The starting design is a 90-residue helical minibinder set against a peptidyl-prolyl cis-trans isomerase from Bacteroidota. All structures and outcomes here are model predictions, and experiments might show different effects on binding.

Target: MRNHHTPPRTLPALRGSAVKKTSSRRVVVFLLLFLSLSACQQNQDPNKPRIQIQTSKGDIEIELYPQQAPQTVAAFLSYIDSGYYYNSNFYRALTMDNQPSNAPKTELIQGGIWKTNNKLAVRIPGIPHENTAQTNILHDEGVISLARAEPGTAGTEFFICLSKQPGLDLGGENVPDKQGYATFGKVVKGMGVVRKISRQNESDQYFSPPVAIYNIVRK

Starting design: MLRKLFKRFLGPEYDEKEDVYEEKYQRIAELFKKYVNSDDDEDFTEEDEEELDDLLDEFRDDFPDFFEFLDNSFENGPINELDLIKLFLS

In silico complex, binder last:
């Protein structure tokens, strides 16, 4: 959230600097600008906050579910509020074409700060694990989830599912410990951007170059 | 936490290699801690990087079934090298 600023709109509206006739017009324009800025504030459900991932390929808007995944959402929002995702990237895609054919395949794009600030990524404390039975959010198309080594080690690194991924749910075979990954939101706008990212040039699953994330912000 | 994972996959073999496993495990973890805690590149030297690479190669040679499992997990899921570092440090 460090790079959003809609400072007050400057107009030739100069507080009453002209005669009352022009001041009256300037007051109305200022009020409309303030009302417009207030009206541009999203009327989002406060129980389902939205965030925007701003990438070189376009914007992705994600709805988060803090009532279902309270610790995961709180941590993710804290990373956003701390500015950790500024100039980060999507660095990896798993697609049907870049995985061994003899194993269950997954389809996702993965991002975070591994390529830009791996020391911070390692130092951040792990998040208590909230599995898909606890969240009641299965790994469906557009679901956002956290990467991790074992339960309780998830941090800044996240992925977005390109299709239904039951192997990533609790008990699924694509998770070494079968404890699932922590789901916490879903793409509500920009799934086309997610798919466009998944088709960028990669070598051995890693984008070359990484797809820039300019920032992740609250909406 | 990596010890619990190794014990699951190795069982009695873990106990037989305990001294080798702990020695390499401790040193790898120390080098990762040094890397993470360094304020600049000069604090983690080229010699440190070479030692870490050598130890990781030996660790892979010592536990081939575990690393085959990890490699398969890396190729078909969102786990990656960052997660391995975090396992050594947790």

The binder meets the target mainly through its fourth and fifth helices and the loop between them. In that loop, Pro78 rests against the target's Leu108, Phe159 and Tyr181. The fifth helix lies along the target's Trp114 and Val122, and the second reaches its Asn118 and Lys119. Each trial edits the template, the best binder so far.

What does Asn76Asp/Asp83His do?

Prediction: The pair is tolerated, with little change. In the fourth helix, Asn76 hydrogen-bonds to the target's Gln99, Pro104, Thr106 and Asn174; aspartate instead bonds to Ser101 and touches Ala103. In the fifth, His83 keeps the target's Arg148 and Ala149 as neighbours and adds Ala147. Gains may offset losses, and the template stays.

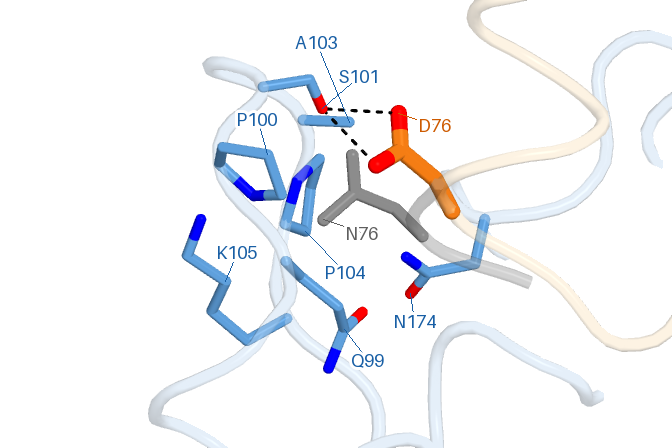
Asn76Asp near the target's Gln99, Ser101 and Ala103, with the old side chain gray, the new one orange and target residues blue. These views use one predicted model apiece and draw its polar contacts as dashes; the description keeps to bonds found in a majority of the models.

How does Glu75Met/Pro78Ile fare?

Prediction: It greatly destabilizes the complex and is dropped. Glu75, in the fourth helix, had touched the target's Pro100, and Pro78 had occupied a hydrophobic patch. The edited binder cannot be placed reliably, so there are no new contacts to interpret, and neither edit can be singled out.

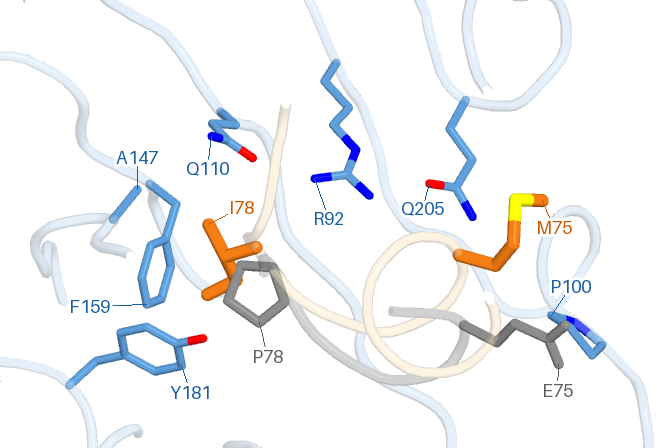
Pro78Ile and Glu75Met with the target's Pro100, Phe159 and Tyr181.

What follows from Phe69Tyr/Glu81Asp?

Prediction: The effect is about neutral, so the template stands. Tyr69, in the fourth helix, still leans on the target's Pro176 and adds a hydrogen bond to its backbone. Asp81, in the fifth, retains both the negative charge and the contact with the target's Trp114.

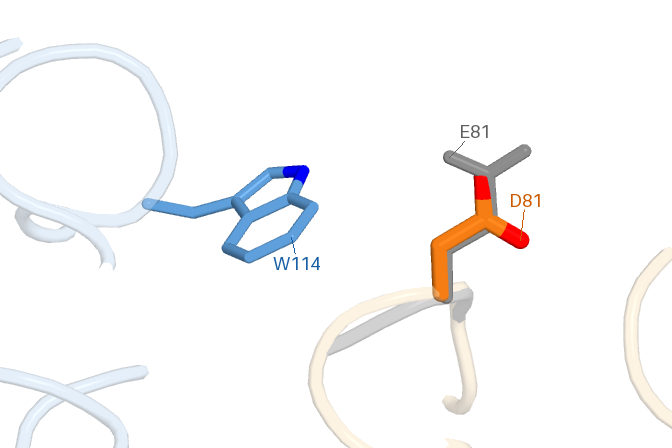
Glu81Asp beside the target's Trp114.

And Leu82Val, in the fifth helix?

Prediction: Computed binding hardly changes, and leucine stays. Valine still meets the target's Trp114, Ala121 and Val122 but no longer reaches Glu157. The pose shifts, and the binder's Ile85 leaves the target's Trp114. Leucine's full length seems unnecessary here.

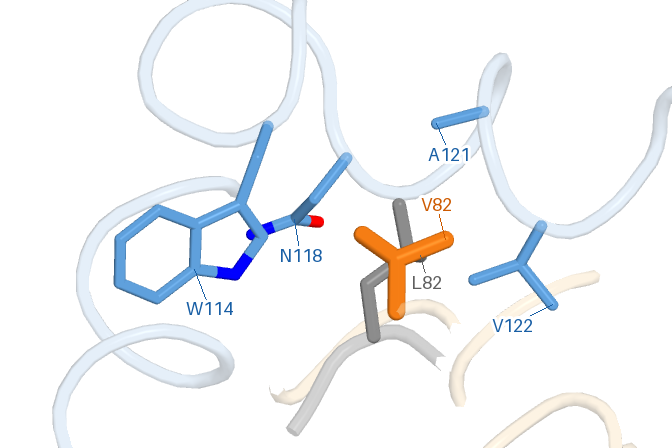
Leu82Val by the target's Trp114, Ala121 and Val122, with the old binder laid onto the new pose.

What about Tyr35Trp, in the second helix?

Prediction: The edit stabilizes the complex and enters the template. Tyrosine hydrogen-bonded to the target's Asn118 and lay against Lys119. Tryptophan gives up that bond but spreads over Asn118, Lys119 and Val122, while its backbone bonds to Lys119. The broader ring probably buries more nonpolar surface.

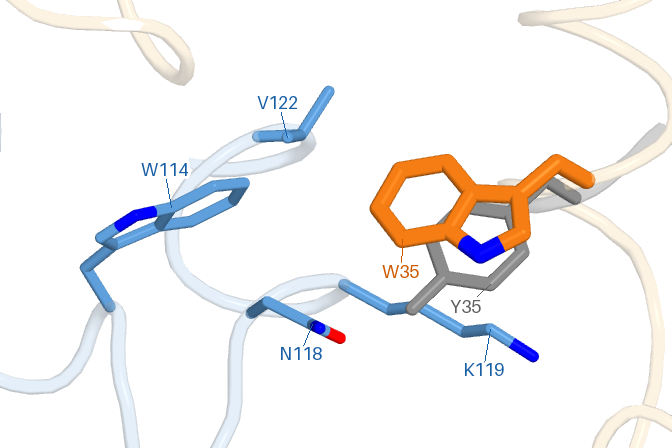
Tyr35Trp with the target's Asn118, Lys119 and Val122.

Where does Met1Leu/Leu82Ala lead?

Prediction: Modelled binding is stronger, and both edits are carried forward. At the chain's start, Leu1 grazes the target's Glu150, as methionine did, and also Thr153. Ala82 keeps the target's Trp114, Ala121 and Val122 but loses Glu157. Elsewhere, the binder's Leu5 and Arg8 now engage the target's Glu150, the arginine through a salt bridge. A smaller residue at 82 may let the binder settle closer, though the two edits cannot be separated.

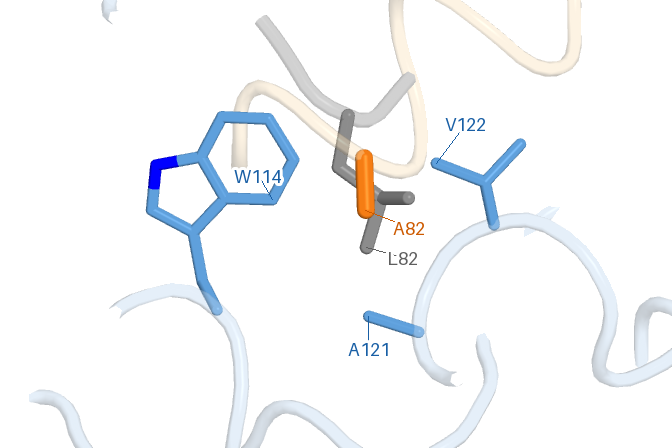
Leu82Ala by the target's Trp114, Ala121 and Val122, with the old binder laid onto the new pose.

What comes of Asp57Glu/Asn80Phe?

Prediction: The pair is severely damaging and is discarded. Position 57, in the third helix, has no lasting target contact either way. In the loop, Asn80 hydrogen-bonded to the target's Tyr91 and touched Glu157. Phenylalanine presses against both, and against Trp114, but cannot make that bond, and the binder's Glu81 loses its own to the target's Tyr206. A bulky ring in a polar spot is the likelier cause.

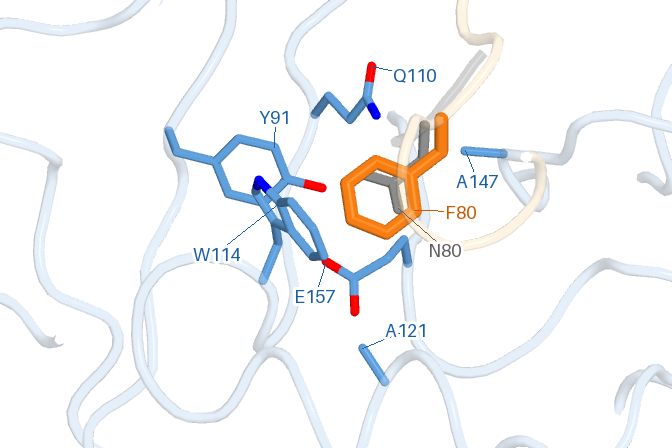
Asn80Phe among the target's Tyr91, Trp114 and Glu157.

How does the complex respond to Phe32Arg?

Prediction: The effect is strongly negative, so phenylalanine remains. Neither side chain at this second-helix position holds a steady contact with the target, yet the binder's Arg8 salt bridge and Glu81 hydrogen bond both vanish. A charge replacing an aromatic ring may disturb the binder's own packing.

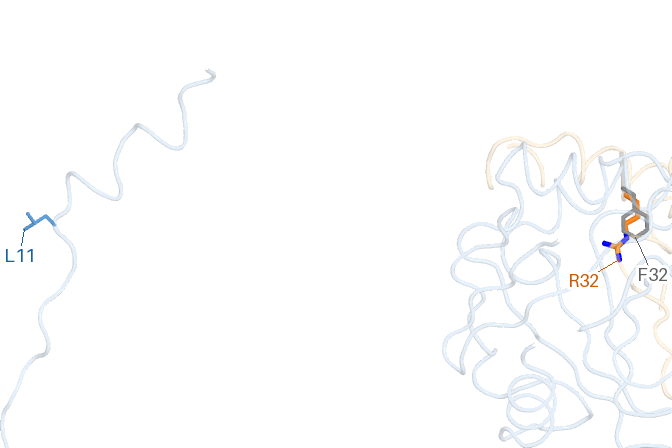
Phe32Arg with the target's Leu11.

What happens with Phe32Tyr/Glu75Asp?

Prediction: These edits are tolerated without clear gain and are not kept. Tyr32 picks up a contact with the target's Leu14. Asp75, like glutamate, touches the target's Pro100 and bonds through its backbone to Gln205. The contrast with arginine suggests that position 32 suits an aromatic ring.

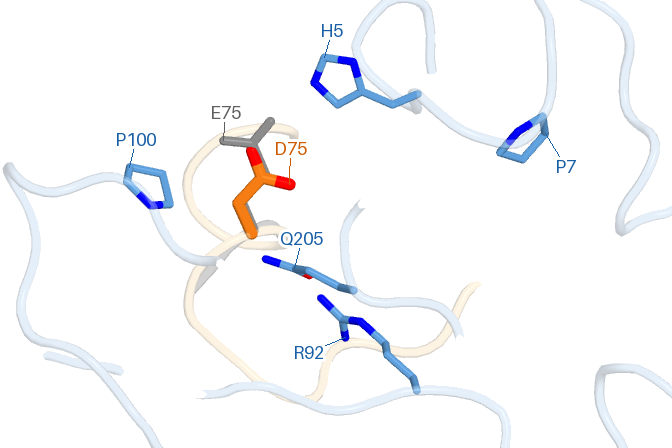
Glu75Asp near the target's Pro100 and Gln205.

What is the effect of Leu5Met/Glu75Tyr?

Prediction: It is positive, and this becomes the template. Met5, in the first helix, keeps leucine's contact with the target's Glu150, and Tyr75 keeps glutamate's with Pro100 and Gln205. Nearby, the binder's Asn76 gains a backbone bond to the target's Asn174, and Pro78 reaches the target's Leu168. Aromatic rings often stack well on proline, which may help, but neither edit is tested alone.

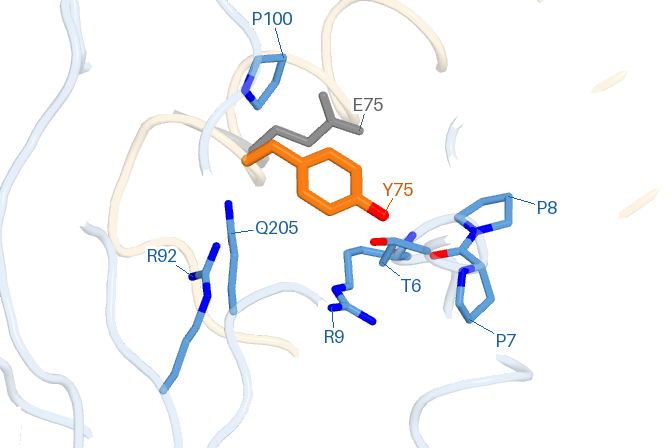
Glu75Tyr with the target's Pro100 and Gln205.

What does Ala82Arg bring?

Prediction: Computed binding is weaker, and alanine stays. Arginine hydrogen-bonds to the backbone of the target's Ala121 and Thr153 but lets go of Val122. The pose shifts: the binder's Asp39 gains a salt bridge to the target's Arg123, while Met5 and Arg8 lose the target's Glu150. Since leucine, valine and alanine all fit, a long charged chain probably suits this mostly nonpolar site poorly.

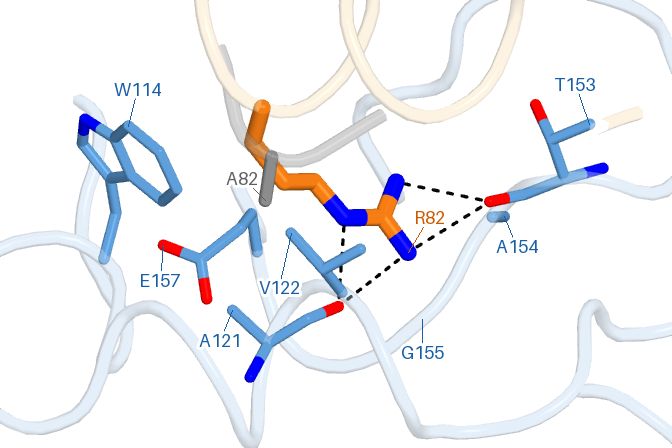
Ala82Arg among the target's Trp114, Ala121, Val122 and Thr153.

And Leu52Arg/Phe88Ile?

Prediction: The pair destabilizes the complex and is set aside. These positions, in the third and fifth helices, form no stable target contacts before or after. The binder's Lys86 stops resting against the target's Thr153, but the contacts explain little; the binder's fold may suffer.

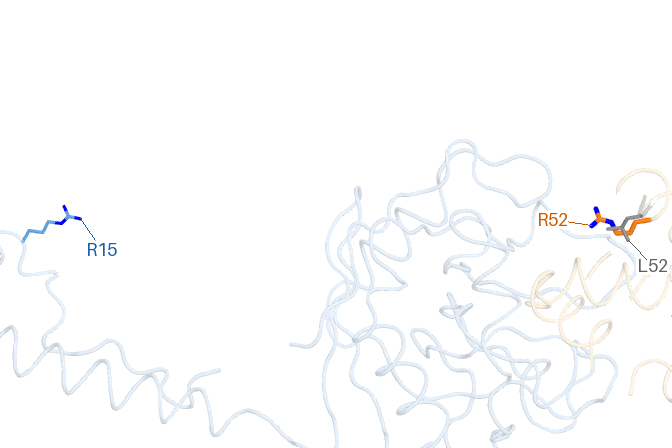
Leu52Arg with the target's Arg15.

What does Pro78Ile do on its own?

Prediction: Modelled binding is far weaker, so proline is retained. Isoleucine meets the same target residues, Leu108, Phe159, Leu168 and Tyr181, and adds Ala147. However, the binder's Asn76 loses its bonds to the target's Gln99, Thr106 and Asn174. Proline's ring restrains the backbone and may set the loop's shape, which hydrophobicity alone cannot do. This edit could also account for the earlier result with Glu75Met.

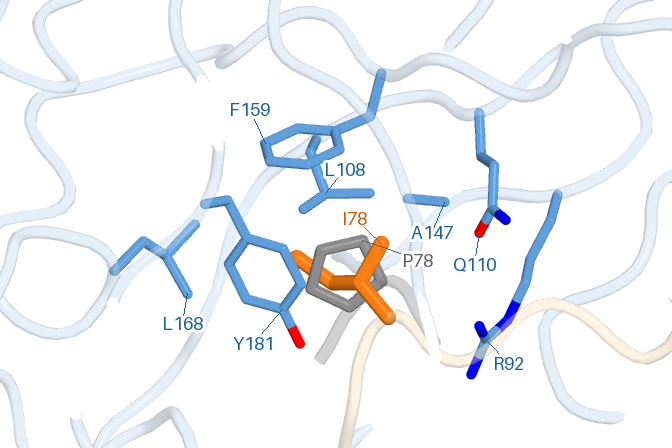
Pro78Ile against the target's Leu108, Phe159, Leu168 and Tyr181.

How does Arg60Asn/Glu81Ala turn out?

Prediction: It is highly damaging, and the template is unchanged. Position 60, in the third helix, has no regular target partner in either form. Ala81 still touches the target's Trp114 but cannot make glutamate's hydrogen bond to Tyr206, and the binder's Pro78 slips from the target's Leu168. Losing the carboxylate is a plausible cause, though Arg60Asn may contribute.

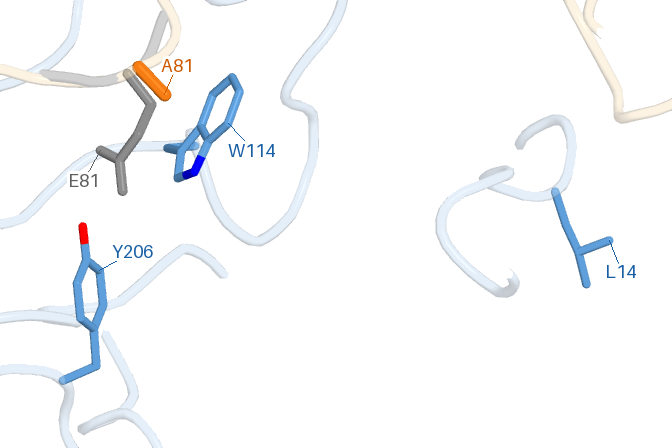
Glu81Ala with the target's Trp114 and Tyr206.

What about Leu56Phe/Glu81Ser?

Prediction: The effect is sharply negative, and neither edit is kept. Phe56, in the third helix, reaches the target's Leu11, where leucine had no steady contact. Ser81 touches the target's Pro12 and Trp114, but the bond to Tyr206 is again missing. With aspartate tolerated earlier, position 81 appears to prefer an acid, although every edit there comes with a second one.

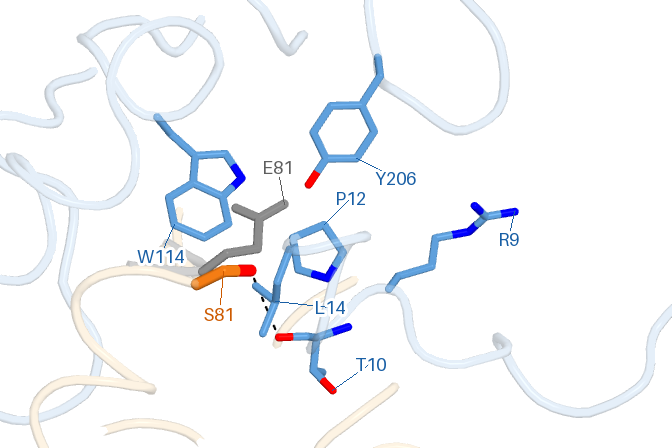
Glu81Ser near the target's Pro12, Trp114 and Tyr206.

What does reversing a charge with Glu49Lys do?

Prediction: The result is essentially neutral, and glutamate stays. Neither residue at this third-helix position engages the target consistently, which may be why the charge matters little. The binder's Val36 and Pro78 lose contact with the target's Lys119 and Leu168, respectively, at no clear cost.

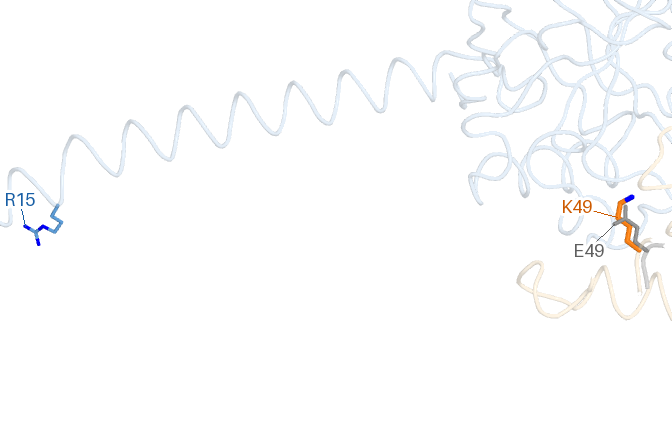
Glu49Lys with the target's Arg15.

How does Leu84Ile fare in the fifth helix?

Prediction: It is tolerated, with no clear advantage, and is not adopted. Leucine rests on the target's Ala149, whereas isoleucine only brushes it. The binder's Ile79 now meets that alanine, perhaps compensating.

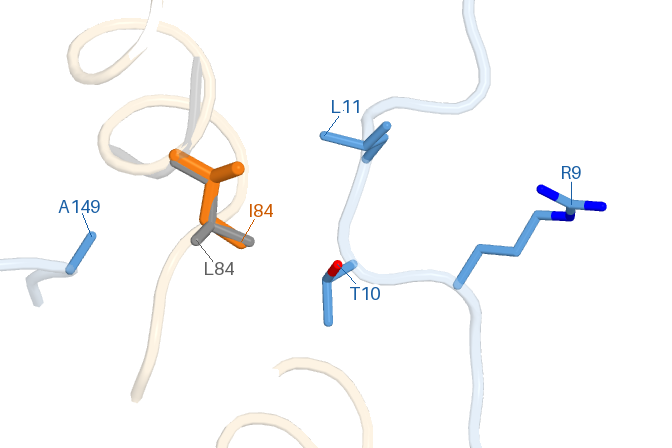
Leu84Ile beside the target's Ala149.

The best design overall carries Met1Leu/Leu5Met/Tyr35Trp/Glu75Tyr/Leu82Ala. Its interface is modelled with confidence, and its predicted binding is much stronger than that of the starting design.

Final design: LLRKMFKRFLGPEYDEKEDVYEEKYQRIAELFKKWVNSDDDEDFTEEDEEELDDLLDEFRDDFPDFFEFLDNSFYNGPINEADLIKLFLS

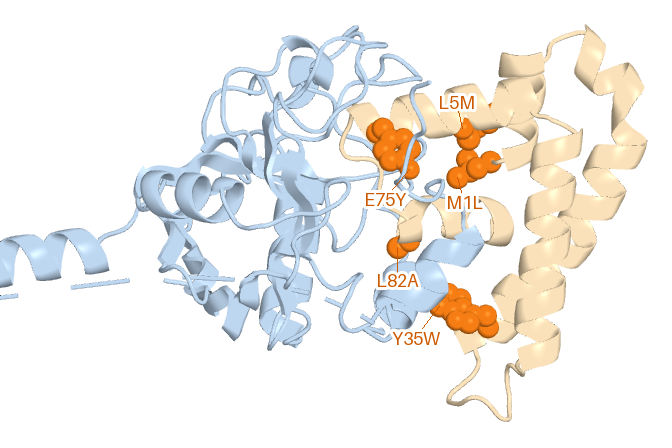
The whole final complex, with the target pale blue, the binder pale orange and side chains that differ from the start as orange spheres.

What, then, does this target want? The predictions favor a binder loop with proline at 78 on the target's Leu108, Phe159, Leu168 and Tyr181, and with backbone bonds to the target's Arg92 and Arg148. Paired edits suggest a small polar residue at binder position 80 for the target's Tyr91, an acid at 81 near Trp114 and Tyr206, and a compact nonpolar residue at 82 against Ala121 and Val122.

Around this centre, they favor tryptophan at binder position 35, spanning the target's Asn118, Lys119 and Val122. Tyrosine at 75 beside the target's Pro100, and the binder's Met5 and Arg8 against the target's Glu150, belong to the best arrangement, though their separate worth is unknown.

They argue against isoleucine at 78, arginine at 82 and, less certainly, a bulky ring at 80 or loss of the acid at 81. They also favor keeping position 32 aromatic and treating the hydrophobic residues at 52 and 88 with care, even though these show no steady contact with the target.